Client: What is the target, and where does the binder sit?

Consultant: It is a DUF3597 domain-containing protein from Pseudomonadota, possibly just one domain of it. The site is a leucine-rich patch formed by helices and loops, with acidic residues along one side. All structures and binding outcomes here are computed from models of the complex, not measured.

Client: Here is the target sequence: MDVVGKLEDLAARHPEKLNWKTSIVDLLKLLDLDSSPQARKELAGELGCPPEKMGDSAQMNTWLHKAVLQKLAENGGNVPPELLH

The starting binder is this nanobody: QVQLQESGGGLVQAGGSLRLSCAASGRGVRRMAFGWYRQAPGKEREFVATISPYGRTNYADSVKGRFTISRDNAKNTVYLQMNSLKPEDTAVYYCAAISIFDWILGGEFDEDKSYWGQGTQVTVSS

The two are predicted to dock like this:
């Protein structure tokens, strides 16, 4: 299973145009998850975000975007390396 | 981990109604997709309905218009309202839960990645 292929299929069916490759908010919307700042902090903590990144929303969001894509890859998908940088 | 407990099953006459409940507890249940499945004696377990974390629903053709799945995230409870019941709806009904991360890529509630309740019996008499 190809994670990018699946996410592109979901995005094509989504009523909003979502920039999920670059935006954690849009990635979470695509996955039908709460994308609010508090929900992102809770999810980042549950996925193991380092404490030094939790205090800076930009660093947390960048980390979280990669972490969510990596979590999807662990559950049966491949993720192109350029999305994990 | 996640625990699921169904309730609300019973005996009802054809044309009647029942509401099933599935109480969920555990870490991350608000980010889970939930589903109802059923299994009649001698048959394979079959899909009934699913609900996503934000409430998007899907139904088997055989129950559309008669059954409604819903969730109350404050109570971590999922419901199946069953109206216009028929004898062929007789089965053990199971609640299932899966992390959205597992479900969005596979689309199924399998034993390896899903949590299942013990089931509740629904019997519809003619």

Numbering runs sequentially along each chain, without an antibody scheme. What happens in the first round, I100Y+G106Y?

Consultant: Predicted binding is reduced, so the starting design stays. In the binder's CDR3 loop, Ile100 rests against target Leu33, while Gly106 only grazes target Met1. With two tyrosines there is no reliable model of the complex. The rings may be too bulky, but neither change can be blamed alone.

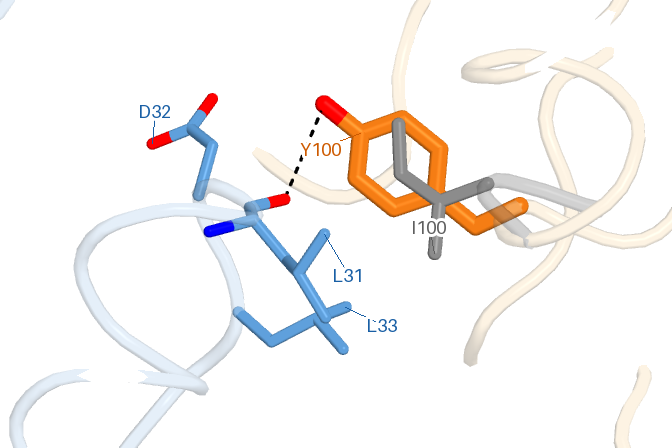
I100Y beside target Leu31, Asp32 and Leu33, with the old side chain gray, the new one orange and target residues blue. Throughout, dashed lines are the polar contacts of just the one model drawn; the text counts only contacts that most of the models share.

Client: What about Y54F+F101W?

Consultant: Predicted binding is essentially unchanged, and the pair is not kept. In CDR2, binder Tyr54 lies along target Asp32, Leu33 and Asp34, with a backbone hydrogen bond to Asp32; phenylalanine retains only the Asp34 contact. In CDR3, Phe101 touches target Leu33, Leu43, Lys71 and Leu72, and tryptophan trades the first two for Val68 and Asn75. Binder Arg31 also leaves target Leu33, and binder Asp102 loses its hydrogen bond to target Asn75. The larger ring's new contacts may offset these losses.

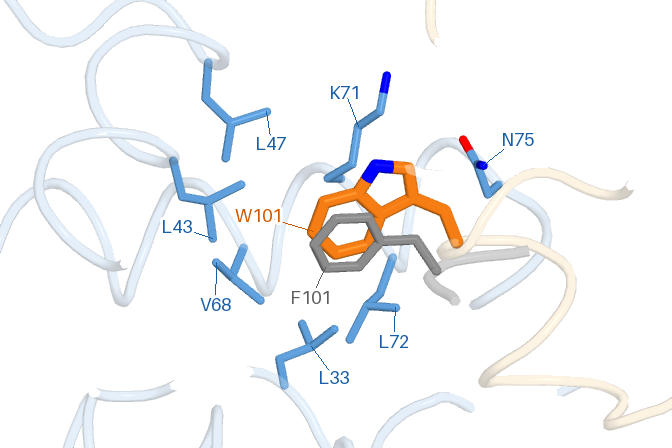
F101W among target Leu33, Leu43, Val68, Lys71, Leu72 and Asn75.

Client: How does R56I+F101T+D102L fare?

Consultant: It ranks lower than the start. Binder Arg56, in CDR2, hardly reaches target Asp32, but the other changes remove the Phe101 ring and the aspartate that hydrogen-bonds to target Asn75. Those losses are plausible causes, though the variant's placement is too uncertain to tell.

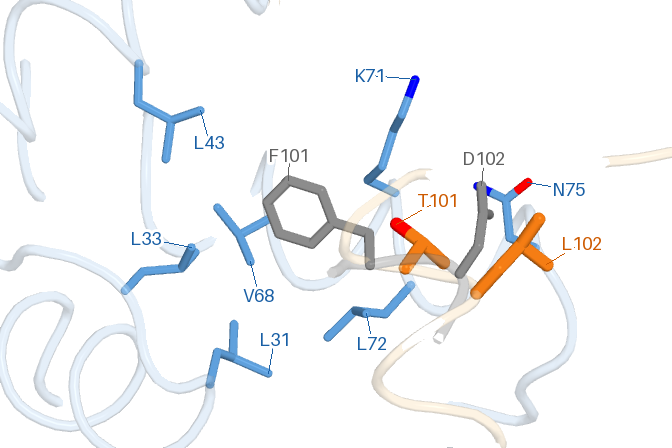
F101T and D102L near target Leu33, Leu43, Leu72 and Asn75.

Client: And G55A?

Consultant: This leaves predicted binding about the same, so glycine stays. Either residue at this CDR2 position just brushes target Asp32, suggesting that the added methyl has little to engage. Binder Asp102 gains some packing against target Asn75, without evident benefit.

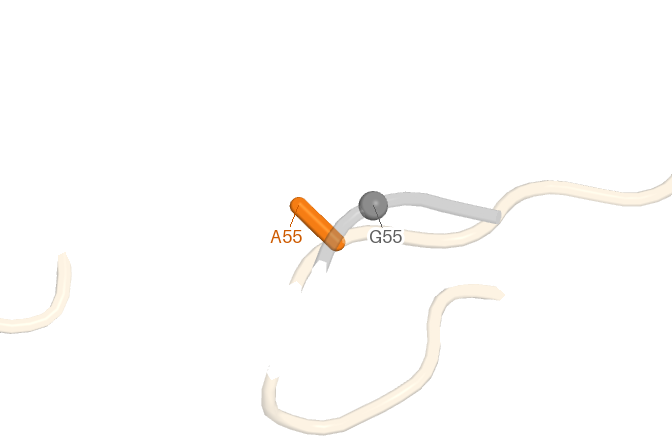
G55A, with no target residue near enough to be drawn.

Client: What does F101M do?

Consultant: It reduces predicted binding and is dropped. Methionine is hydrophobic too, yet the variant has no dependable bound position. I infer that the space between target Leu33, Leu43, Lys71 and Leu72 suits a broad, rigid ring better than a flexible chain.

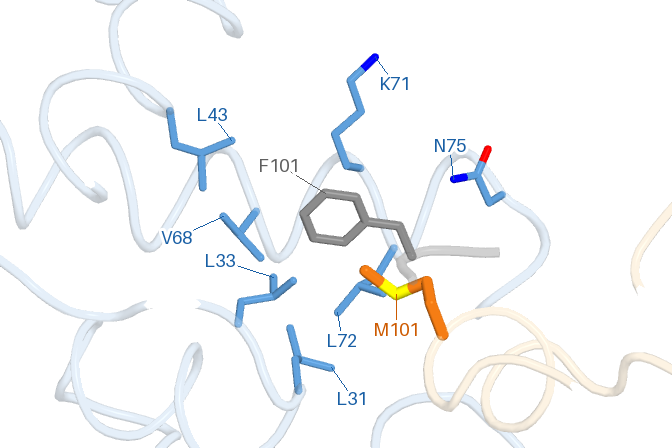
F101M with target Leu33, Leu43, Lys71 and Leu72.

Client: What about I100N?

Consultant: That ranks lower, leaving the start as the best design so far. Binder Ile100 offers target Leu33 a nonpolar partner, whereas asparagine's amide prefers water or hydrogen bonds. That mismatch is a likely cause, although the new contacts cannot be modelled with confidence.

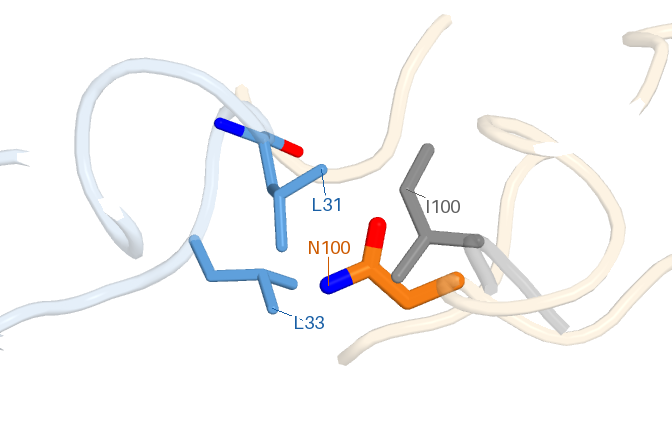
I100N laid onto the earlier design's pose, beside target Leu31 and Leu33.

Client: How does the round with D102T+I104V+L105I go?

Consultant: Predicted binding is improved, and all three CDR3 changes carry forward. Binder Thr102 keeps aspartate's hydrogen bond to target Asn75 and also packs against that residue. Val104, though smaller than isoleucine, still meets target Leu10 and Leu31. Binder Leu105 touches target Met1, Lys6 and Leu72, whereas its replacement touches Leu72 and Gly76. Binder Phe101 also gains target Val68. These compact, beta-branched residues may seat the loop more snugly, but the credit belongs to the set.

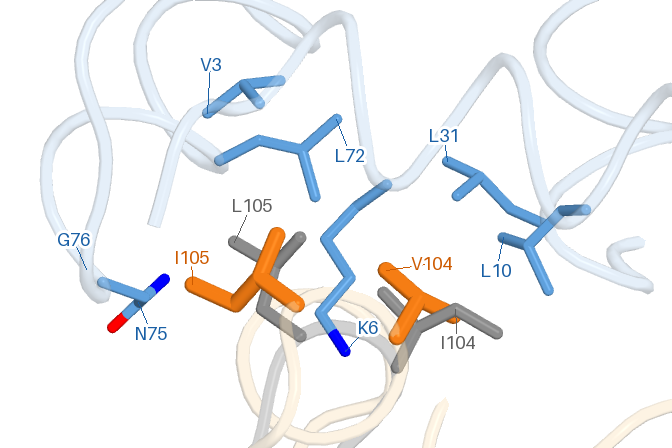
L105I and I104V against target Lys6, Leu10, Leu31, Leu72 and Gly76.

Client: From that design, what does P53R do?

Consultant: Predicted binding is sharply reduced, so proline stays. In CDR2, Pro53 sits against target Leu33 and restricts the loop's backbone. A long, charged arginine probably sacrifices both the nonpolar fit and the loop shape, though no trustworthy complex is available to show it.

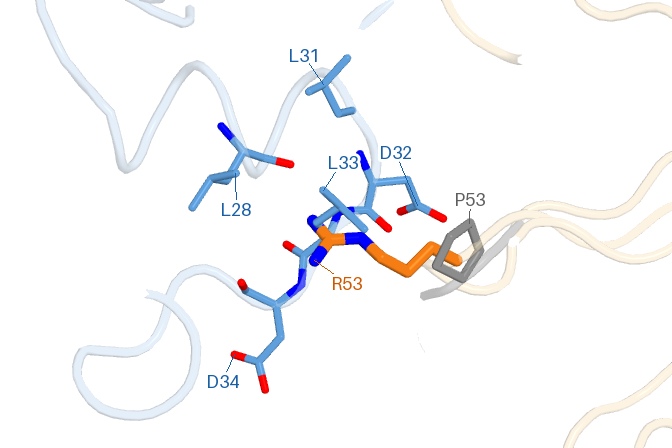
P53R laid onto the earlier design's pose, near target Asp32, Leu33 and Asp34.

Client: And G106R?

Consultant: It ranks higher and becomes the best design so far. In CDR3, Gly106 only skims target Lys6, and arginine only skims target Asn75, so the direct contacts don't explain the gain. Binder Val104 now reaches target Leu72, which may reflect a small adjustment of the loop.

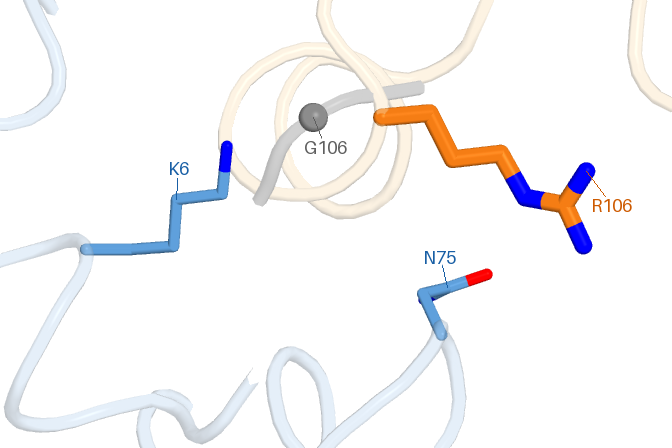
G106R with target Lys6 and Asn75.

Client: What happens with R31Y?

Consultant: Predicted binding improves, and tyrosine is kept. In CDR1, Arg31 touches target Leu33 and Leu43 and forms a salt bridge with target Glu46. Tyrosine gives up that bridge and the Leu33 contact, lying against Leu43 and Glu46 instead. Meanwhile, the backbone of binder Arg56 gains a hydrogen bond to target Asp32. Surface salt bridges compete with water, so a ring covering this helix may be worth more.

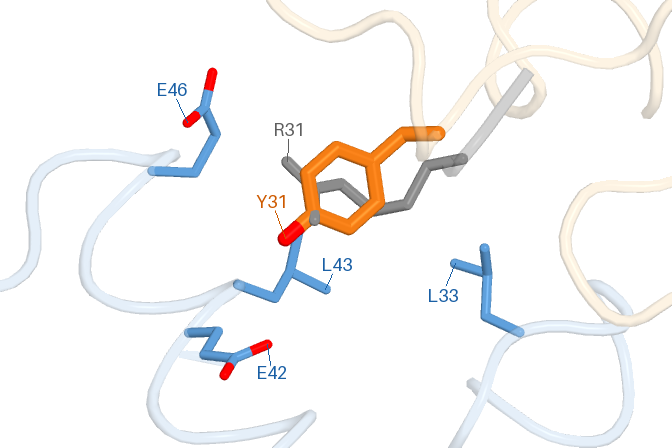
R31Y beside target Leu33, Glu42, Leu43 and Glu46.

Client: What about R30G+F101L+R106S?

Consultant: It ranks far lower and is set aside. The binder loses Arg30, which forms a salt bridge from CDR1 to target Glu42. It also loses the Phe101 ring, by now against target Leu31, Leu33, Lys71 and Leu72, and its own peripheral Arg106. Any of these could matter, and with no convincing model of the variant I cannot separate them.

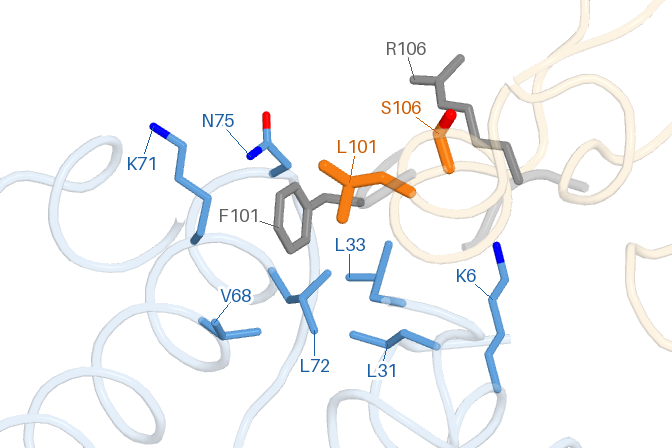
F101L and R106S near target Leu31, Leu33, Lys71, Leu72 and Asn75.

Client: How does S52E+F101Y compare?

Consultant: Predicted binding is improved, so both carry forward. In CDR2, Ser52 hydrogen-bonds to target Asp32; glutamate stays in contact but loses that bond and brings like charges together. Binder Tyr101 keeps the ring's contacts with target Leu31, Lys71 and Leu72, though not Leu33. Elsewhere, binder Ile100 gains target Leu31, while binder Arg56 loses a salt bridge to target Asp32 and binder Ile105 leaves target Asn75. These contacts don't readily explain the improvement, and neither change is tested alone.

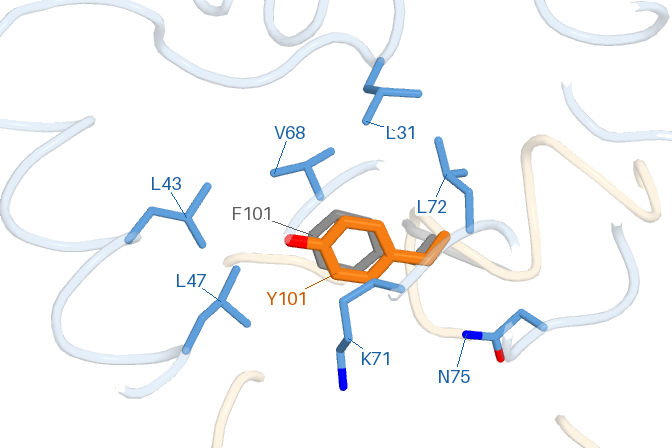
F101Y among target Leu31, Leu43, Val68, Lys71 and Leu72.

Client: What does V104W do?

Consultant: It greatly reduces predicted binding, and valine stays. Binder Val104 nestles against target Leu10 and Leu31. With tryptophan the nanobody docks differently, and this residue lies against target Leu72, Asn75 and Gly76, with a backbone hydrogen bond to Asn75. The original niche accepts valine or isoleucine but seems too small for a double ring.

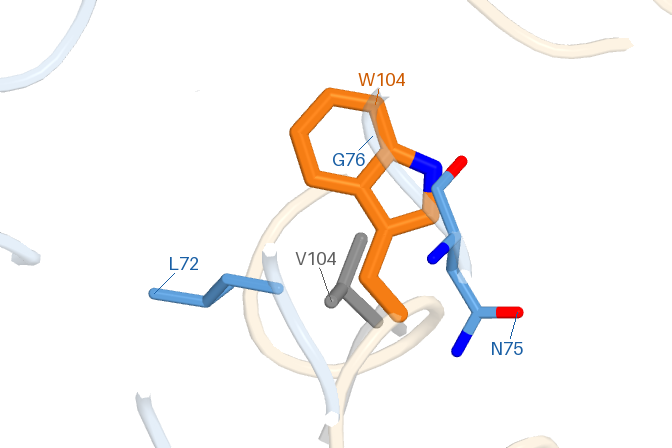
V104W with the binders superimposed, beside target Leu72, Asn75 and Gly76.

Client: And I105Y?

Consultant: This ranks lower than the best design so far and is not kept. Binder Ile105 now touches target Val3, Lys6, Leu72 and Gly76, and its backbone hydrogen-bonds to Lys6. Tyrosine loses that bond and Val3, while adding contact with target Asn75 and a hydrogen bond to the Leu72 backbone. The backbone of binder Val104 picks up target Lys6, but binder Tyr101 exchanges target Leu31 for Asn75. The new polar contacts apparently don't repay the lost nonpolar ones.

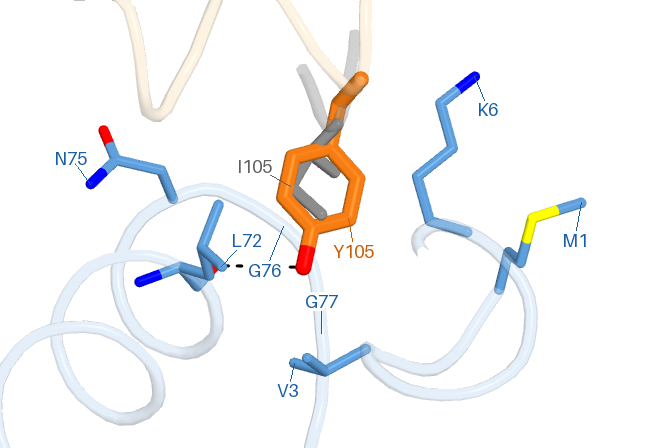
I105Y with target Val3, Lys6, Leu72, Asn75 and Gly76.

Client: What comes of the round with Y31D+V104I+I105N?

Consultant: Predicted binding is much reduced, so none is adopted. Binder Asp31 touches target Leu33, but gives up tyrosine's packing on Leu43 and Glu46 and puts a negative charge near that glutamate. Binder Ile104 keeps target Leu10 and Leu31 and adds Leu72. Binder Asn105 retains the backbone bond to target Lys6 but swaps isoleucine's packing for hydrogen bonds to the backbone of target Leu72 and Asn75. Binder Ile100 and Tyr101 both lose target Leu31. Repulsion and poorer hydrophobic burial may each contribute.

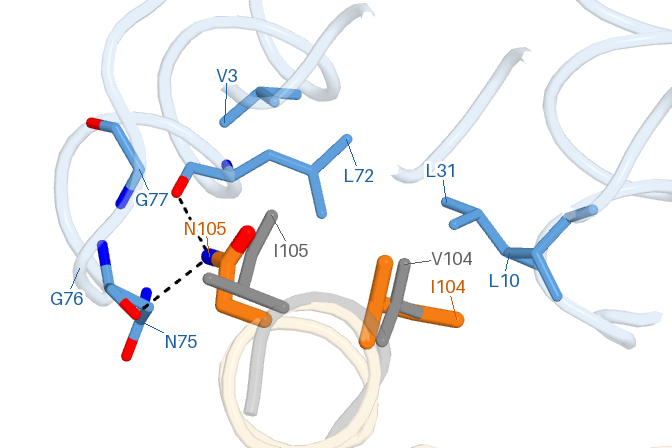
I105N and V104I near target Val3, Leu10, Leu31, Leu72 and Asn75.

Client: What about I100Y+Y101W+T102Y?

Consultant: It ranks far lower and is discarded. The nanobody shifts to a different orientation. Its residue 100 leaves target Leu31 and Leu33 for Val79, Pro80, Leu83 and the Asn78 backbone. Binder Trp101 keeps target Leu31 and Leu72 but trades Lys71 for Leu33, Val79 and Leu83. Binder residue 102 abandons target Asn75 for Leu33, Leu43 and a hydrogen bond to Glu46. Three consecutive large rings probably cannot fit the earlier arrangement.

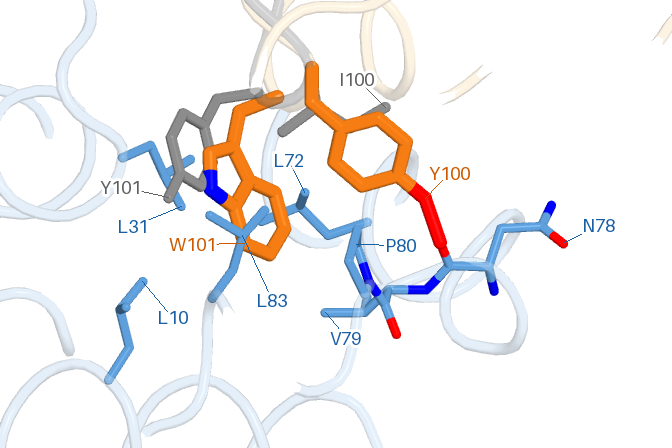
Y101W and I100Y with the binders superimposed, near target Leu31, Leu72, Val79 and Leu83.

Client: Which design is best overall?

Consultant: The one carrying R31Y+S52E+F101Y+D102T+I104V+L105I+G106R. It ranks far higher than the start, and its interface is predicted with confidence. Its sequence is: QVQLQESGGGLVQAGGSLRLSCAASGRGVRYMAFGWYRQAPGKEREFVATIEPYGRTNYADSVKGRFTISRDNAKNTVYLQMNSLKPEDTAVYYCAAISIYTWVIRGEFDEDKSYWGQGTQVTVSS

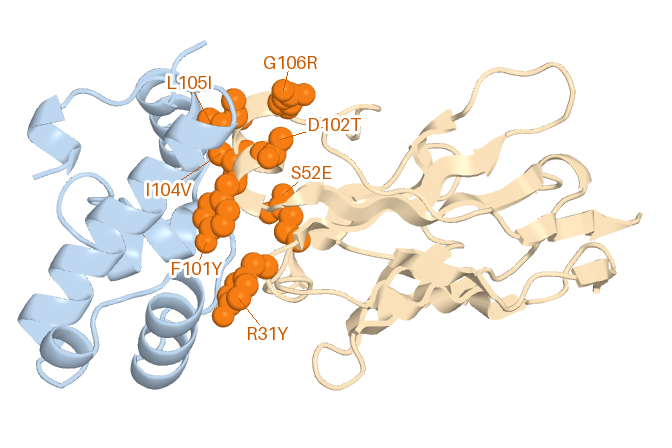
The whole final complex, with the target pale blue, the binder pale orange and side chains that differ from the start as orange spheres.

Client: So what does this target want from a binder?

Consultant: The predictions favor a closely fitted, largely hydrophobic CDR3 over target Leu10, Leu31, Leu33 and Leu72. On the binder, that means isoleucine at 100, an aromatic ring at 101 and compact aliphatic side chains at 104 and 105, with Thr102 hydrogen-bonding to target Asn75. Arginine is preferred to glycine at binder position 106, for unclear reasons.

Around that core, the models favor binder Pro53 and Tyr54 against target Leu33, with the CDR2 backbone hydrogen-bonding to target Asp32. In CDR1, Tyr31 covers target Leu43 and Glu46, while binder Arg27 and Arg30 form salt bridges with target Glu46 and Glu42, respectively. Binder Glu52 is supported only alongside Tyr101.

The predictions disfavor arginine at binder position 53, asparagine at 100, losing the ring at 101, and large rings at 104 or 105. Combined changes also suggest, less firmly, avoiding an acid at 31, tyrosine at 100 and asparagine at 105.